Mutating a minibinder against an HK97 gp10 family phage protein

The target is an HK97 gp10 family phage protein: MDTEGTIAPATAAAARERYEALGSTAQVVVKETAKAMEMDAEEYRDRVTSDVVETARDALFASMLEVRVGSRETFDDWVAENDDYEVREVGSENVDSVVWHAAPAAETVVAATFHQEREAAVGTLRRQAFGRIYREMVVDGDGAGSDESGGATDEAGDE

The starting binder is: QPFSDKGFDAFLLFPDKINKEIQKNAKNDDEVAKVVRKTIKQEKKEDESFEEIFEFLFDDASN

A model of the two together, with the target as the first chain:
Amino acid sequence: MDTEGTIAPATAAAARERYEALGSTAQVVVKETAKAMEMDAEEYRDRVTSDVVETARDALFASMLEVRVGSRETFDDWVAENDDYEVREVGSENVDSVVWHAAPAAETVVAATFHQEREAAVGTLRRQAFGRIYREMVVDGDGAGSDESGGATDEAGDE
Amino acid sequence: QPFSDKGFDAFLLFPDKINKEIQKNAKNDDEVAKVVRKTIKQEKKEDESFEEIFEFLFDDASN
């Protein structure tokens, strides 16, 4: 079993703290990327918006998420030992390579099968974990003791 | 809604490299900026699709 990444926050508050700490880094990433694209001052003002910075922040957060890589048997053993976790798996049960992210803050594990492209599978899993688990904790605002989002019934993107 | 899922996916590959370089090489905020700048310059030089990938970040257009 291999592991990529460094975080699996134990609580929504811990996830939010990590997300908030990325704000300045996200601003630097966006600024330096705009410079590398050779934006002049007028183009920079038009295109470098707070929404762009927020997207960079989301991606930086998602890319830190701990992902485990293993066989079907290894993943099934993990699920058996962690029977209080809700399992969200995509892909075919007959595929023997699995990536997964365990999210203690939501008592949920997100998993996907893959054939060959491990790095792509890790990245896709991180995006899905962010969108399904962490976005509502860190973006929709549970940092001050308020509770969870009301379920994503009104998510942007028109479900 | 500033991004499509495709824009987010394309951008996500690059932040993993940035995060790894920051964790490896930066001890404070000033060093973070230097590491980010160096990493981005290297990616622009090495990846001919750099600007196309990052147009999704700045264009705000979804397809």

All structures and changes in binding described here are computed predictions, and none has been checked by measurement.

1. Q: Binder Val32 grazes target Thr25, Val36 rests on target Val28, Val29 and Glu32, and Phe58 nestles among target residues including Val30, Met37, Met39 and Val48. What do V32A, V36M and F58H do? A: Predicted binding is far weaker, and no reliable complex emerges. Polar histidine probably suits that greasy pocket poorly, though the other mutations may contribute.

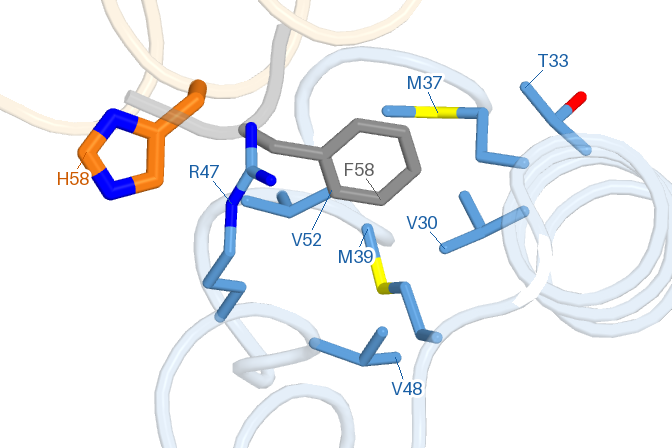
F58H near target Val30, Met37, Met39 and Val48, with the old side chain gray, the new one orange and target residues blue. Here and below, any dashes link polar atoms that lie close in one sampled model; the description keeps to bonds found in a majority of the models.

2. Q: Binder Asn19 hydrogen-bonds to target Ser63 and the Leu60 backbone, while binder Phe50 touches target Ala36. How do N19Q and F50I fare? A: They give weaker predicted binding. The binder cannot be placed with confidence, so contacts offer no explanation.

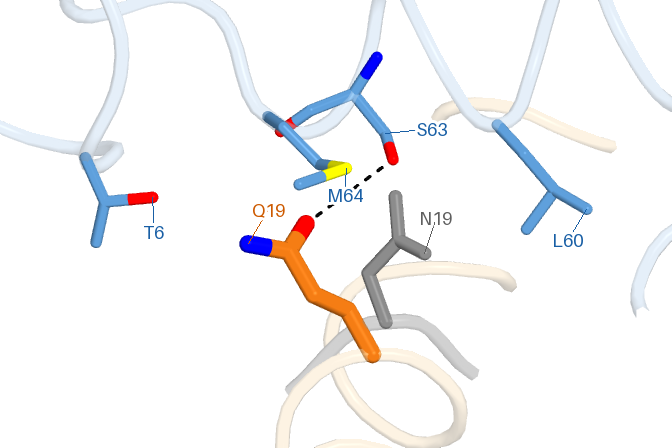
N19Q beside target Leu60, Ser63 and Met64.

3. Q: Binder Val32 brushes target Thr25, and binder Phe54 lies against target Thr33. What follows from V32Y and F54D? A: Binding is predicted to be much weaker, with no dependable pose. Burying a charged aspartate in place of a hydrophobic ring is one plausible cost.

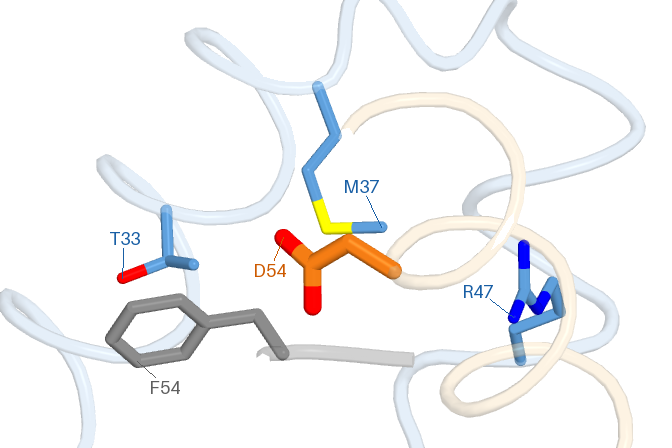
F54D laid onto the earlier design's pose, near target Thr33, Met37 and Arg47.

4. Q: In the binder, Pro15 of helix 1 touches target Ala59 and Leu60, and Leu57 of helix 3 touches target Val52 and Thr55. What about P15A with L57F? A: Predicted binding is stronger, making this the running best. Ala15 keeps both partners, and Phe57 adds target Ala56. Removing proline may steady the helix, while the ring may cover more surface.

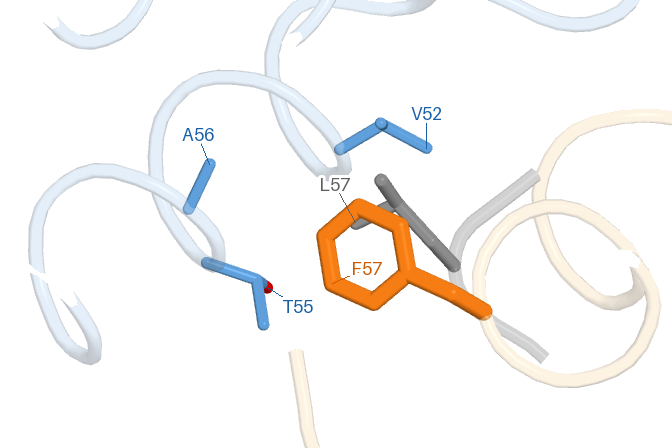
L57F beside target Val52, Thr55 and Ala56.

5. Q: Binder Phe8 meets target Thr55, Asp58, Ala59 and Arg127, and binder Ala61, in a loop, meets target Val52. What do F8Y and A61G change? A: The prediction is weaker binding. Tyr8 loses target Asp58, and Gly61 has no lasting contact. The added hydroxyl or the missing methyl could be responsible.

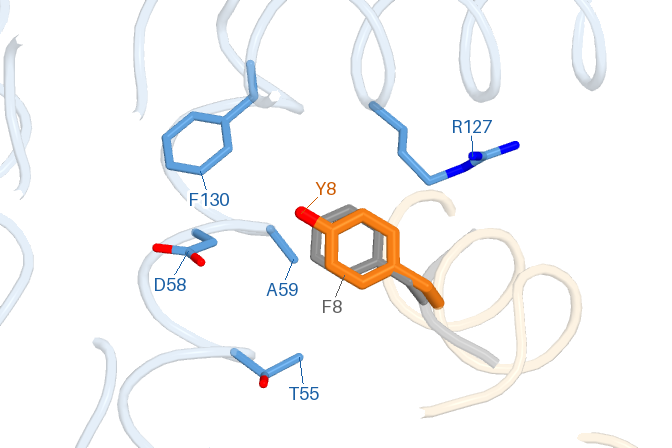
F8Y among target Thr55, Asp58, Ala59 and Arg127.

6. Q: Binder Phe8 occupies that same site, Ala15 touches target Ala59 and Leu60, and Lys44 hydrogen-bonds to the target's Ala36 backbone. How do F8W, A15W and K44L fare? A: Modelled binding is far weaker. Trp8 trades target Thr55 for Ala62, Trp15 adds target Val29, and Leu44 keeps contact without the hydrogen bond. Two tryptophans may crowd helix 1, whose Asp9 and Leu12 lose some packing.

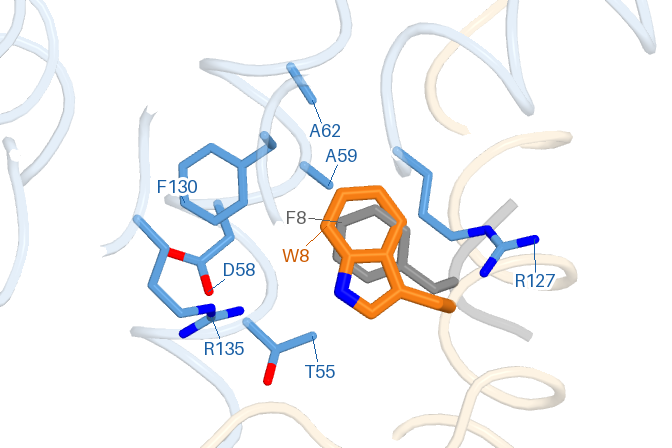
F8W among target Asp58, Ala59, Ala62 and Arg127.

7. Q: Binder Phe58 fills the pocket around target Val30, Met37 and Val48, and binder Ala61 touches target Val52. What happens with F58L and A61G? A: Predicted binding is essentially unchanged, and the running best stands. Leu58 reaches only target Arg47 and Val52, while Gly61 skims target Thr49 and Val52. New packing along binder helix 2 may offset the emptier pocket.

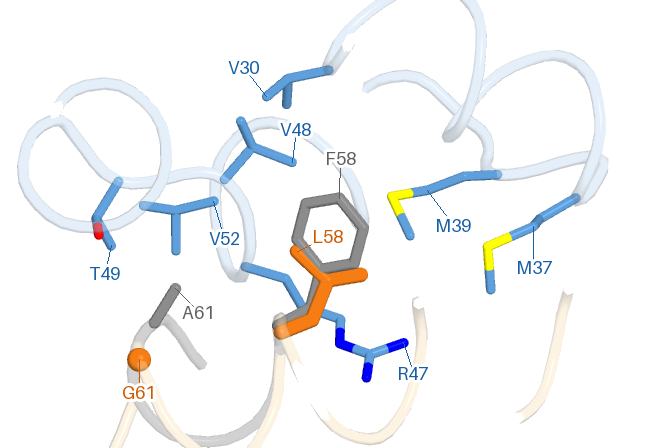
F58L and A61G near target Met37, Arg47, Thr49 and Val52.

8. Q: Binder Asp16 forms a salt bridge with target Arg126 but lies near target Glu4, and binder Ile40 touches target Thr33 and Ala36. What do D16Q and I40Y do? A: Stronger predicted binding carries both into the running best. Gln16 hydrogen-bonds to target Arg126 and touches Ser63, while Tyr40 adds target Met37. Relief of charge repulsion and broader packing could each help.

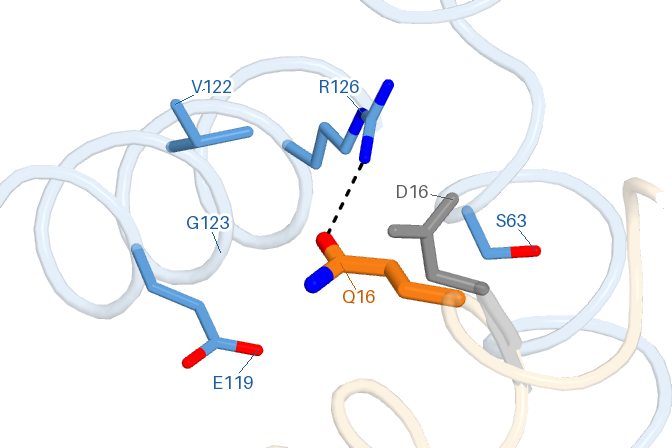
D16Q near target Ser63, Gly123 and Arg126.

9. Q: Binder Val36 sits on target Val29 and Glu32, and binder Phe57 on target Val52, Thr55 and Ala56. What comes of V36N and F57Y? A: Computed binding is weaker. Asn36 hydrogen-bonds to target Thr33, and Tyr57 to the target backbone at Val52 and Ala56. These bonds may not repay the cost of stripping water from the new polar groups.

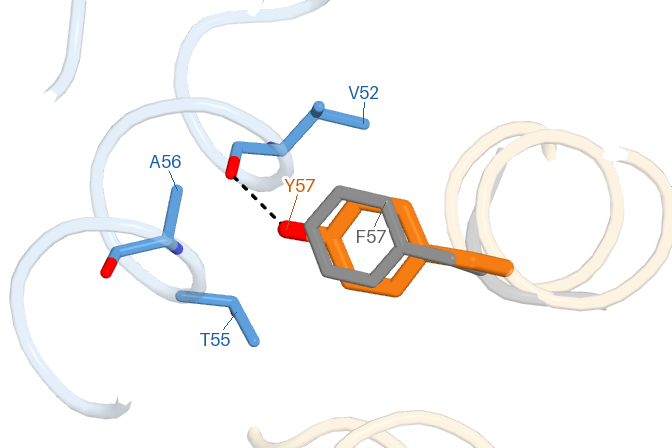
F57Y beside target Val52, Thr55 and Ala56.

10. Q: Neither Ala26 in a binder loop nor Asp30 in helix 2 touches the target consistently. How do A26L and D30E fare? A: Binding is predicted to be stronger, and both are kept. Leu26 grazes target Leu22 and Thr25, binder Val32 settles against that threonine, and Glu30 stays unengaged. The hydrophobic interface may be extending, though such light contacts explain little.

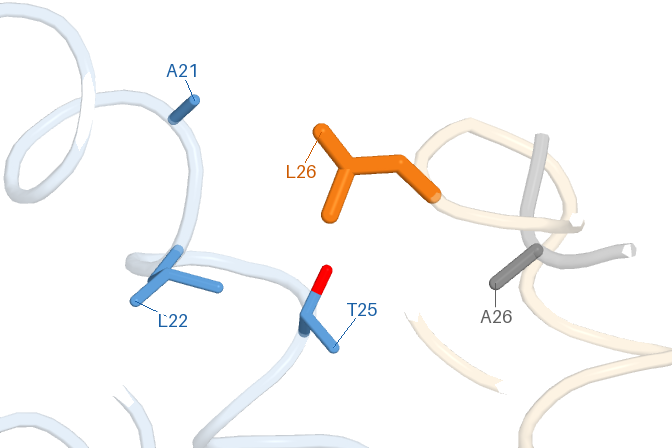
A26L near target Ala21, Leu22 and Thr25.

11. Q: On the binder, Leu13 has no steady partner, Gln23 hydrogen-bonds to target Thr6 and touches Met64, and Phe54 meets target Thr33 and Met37. What about L13R, Q23E and F54L? A: All three join the running best, with stronger predicted binding. Arg13 stays free, Leu54 retains target Met37, and Glu23 keeps the hydrogen bond while pairing with target Arg18. That salt bridge is a plausible contributor, although its effect is not isolated.

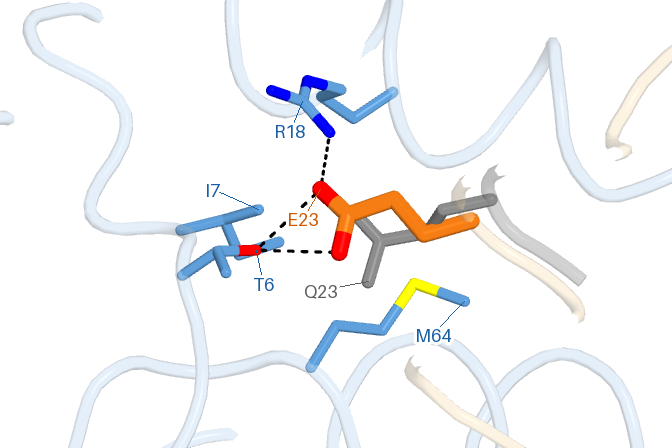
Q23E near target Thr6, Arg18 and Met64.

12. Q: Binder Gln16 touches target Ser63 and hydrogen-bonds to Arg126, whereas binder Pro2 and Glu31 lack stable contacts. What do P2H, Q16D and E31P do? A: Predicted binding becomes weaker. His2 and Pro31 find no partners, and Asp16 regains its salt bridge to target Arg126, again near Glu4. Renewed repulsion would fit trial 8, but proline may also disturb helix 2.

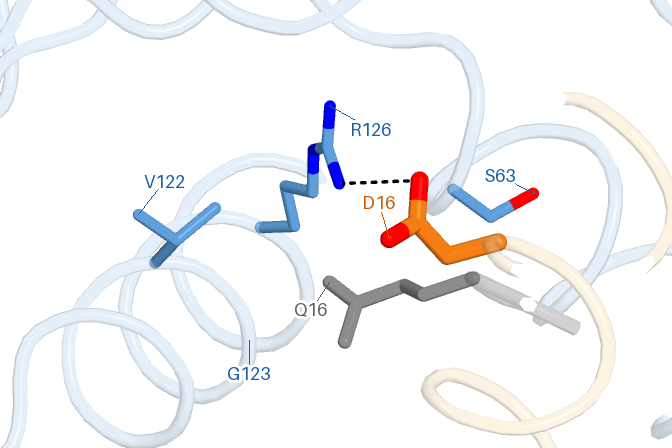
Q16D near target Ser63, Gly123 and Arg126.

13. Q: Binder Phe3 covers target Asp51, Val52 and Thr55, Ala33 touches target Glu32, and Phe58 fills its pocket. What follows from F3M, A33P and F58L? A: Much weaker binding is predicted. Met3 retains only target Thr55, Pro33 adds target Val28, and Leu58 loses target Val30, Thr33 and Val48 while gaining Arg47. Since F58L was tolerated in trial 7, suspicion falls more on the helical proline or the loss of Phe3.

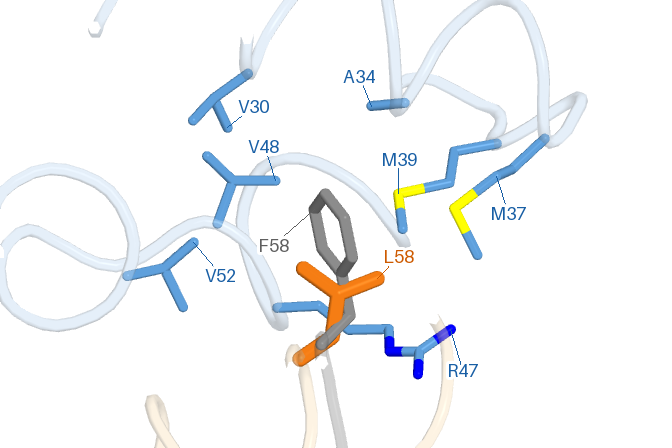
F58L among target Val30, Met37, Met39, Arg47 and Val52.

14. Q: Binder Pro2 has no regular contact, and binder Ala33 leans on target Glu32. What happens with just P2H and A33P? A: Modelled binding is far weaker. His2 stays free, while Pro33 touches target Val28 and Glu32. Proline lacks the backbone hydrogen-bond donor a helix uses and probably distorts helix 2, though P2H cannot be excluded.

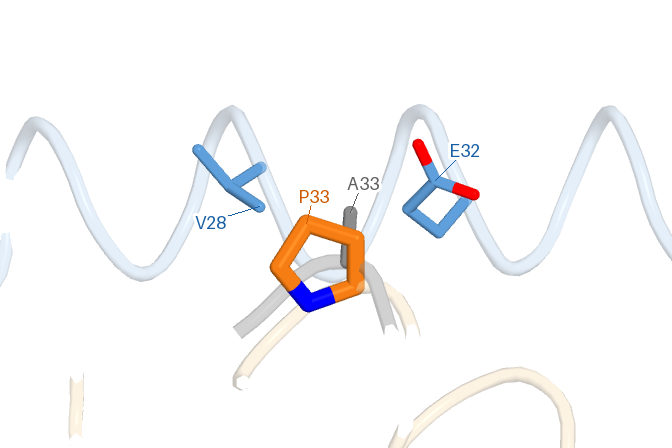
A33P beside target Val28 and Glu32.

15. Q: Binder Leu12 lies against target Ala59, Ala62, Ser63 and Gly123, and binder Tyr40 against target Ala36 and Met37. How do L12I and Y40I fare? A: They make predicted binding much weaker. Ile12 loses target Ala59, and Ile40 exchanges target Met37 for Thr33. Isoleucine branches close to the backbone and may have the wrong shape at either site.

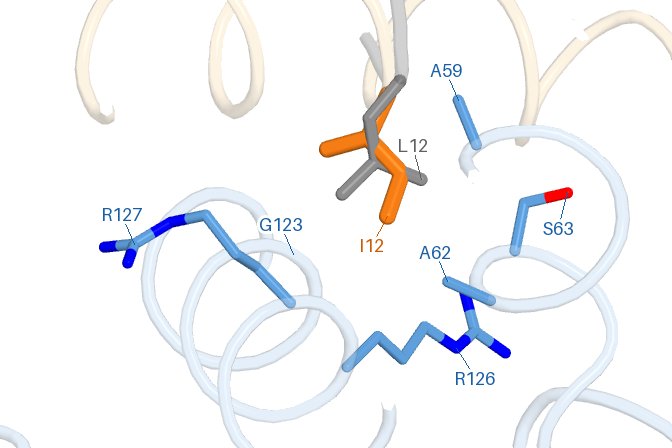
L12I among target Ala59, Ala62, Ser63 and Gly123.

16. Q: With binder Ala33 on target Glu32 and binder Tyr40 on target Ala36 and Met37, what do A33P and Y40I do together? A: Computed binding is far weaker. Pro33 shifts to target Val28, and Ile40 to target Glu32 and Thr33, suggesting that helix 2 sits differently. Every variant carrying either mutation fares poorly, but neither is tested alone.

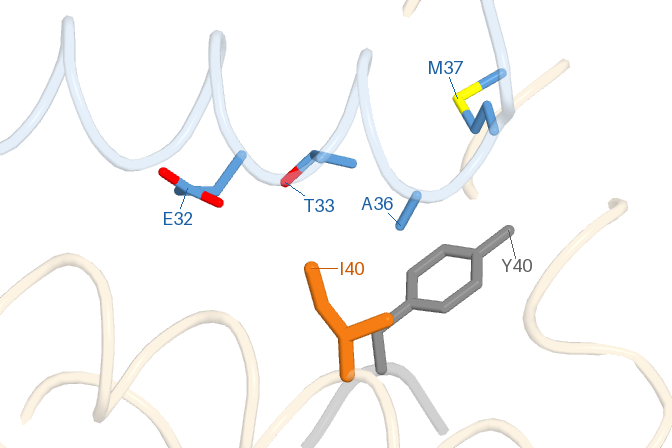
Y40I near target Glu32, Thr33, Ala36 and Met37.

17. Q: Binder Phe8 contacts target Asp58, Ala59, Ala62, Arg127 and Phe130. Binder Ile22 touches target Met64, and binder Asp59 pairs with target Arg47. What comes of F8M, I22W and D59Q? A: The prediction is far weaker binding. Met8 loses target Ala62 and Phe130, Trp22 moves to target Thr25, Val29 and Leu60, and Gln59 only brushes target Arg47. Reduced packing, added bulk and the lost salt bridge may all matter.

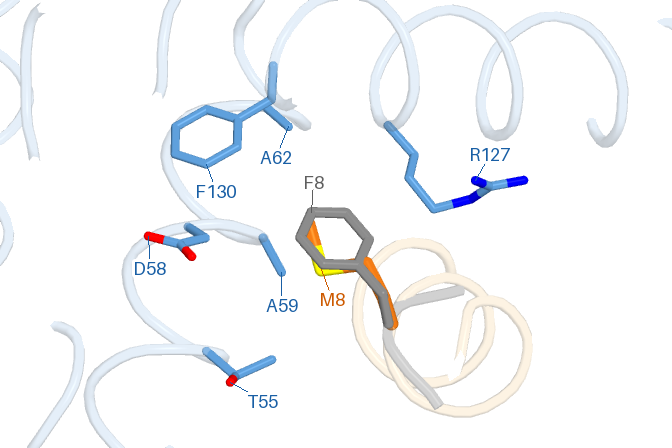
F8M among target Asp58, Ala59, Ala62, Arg127 and Phe130.

The best design overall comes from trial 11 and carries L13R, P15A, D16Q, Q23E, A26L, D30E, I40Y, F54L and L57F. Its predicted binding is far stronger than that of the starting binder.

Its sequence is: QPFSDKGFDAFLRFAQKINKEIEKNLKNDEEVAKVVRKTYKQEKKEDESFEEILEFFFDDASN

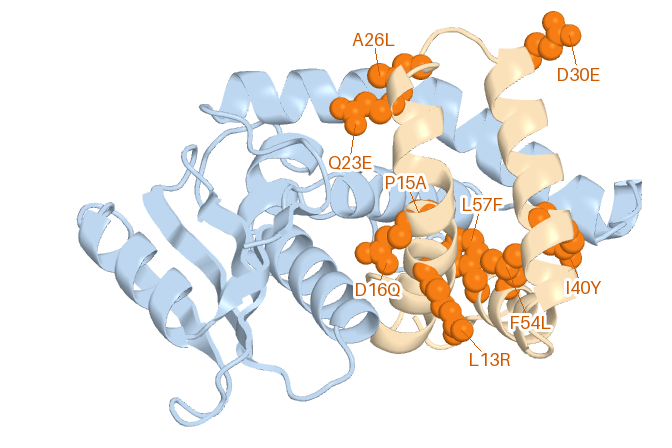
The final complex, with the target pale blue, the binder pale orange and side chains that differ from the start as orange spheres.

Against this target, the predictions favor a broad hydrophobic face, although mutations came in groups and individual preferences are inferred. On binder helix 1, that means Phe8 and Leu12 around target Ala59 and Ala62, with small Ala15 against target Leu60. Helix 2 offers nonpolar Val36 to target Val29 and aromatic Tyr40 to target Met37. Binder Phe3, Phe57 and Phe58 surround target Val52, with leucine tolerated at 58 in one pairing.

Around this face, the predictions favor neutral Gln16 beside target Arg126, acidic Glu23 and Asp59 facing target Arg18 and Arg47 respectively, and hydrophobic Leu26 near target Thr25. They argue against proline within the binder's helices, polar groups at its packed nonpolar positions, tryptophan along the contact face of helix 1, and isoleucine at positions 12 and 40.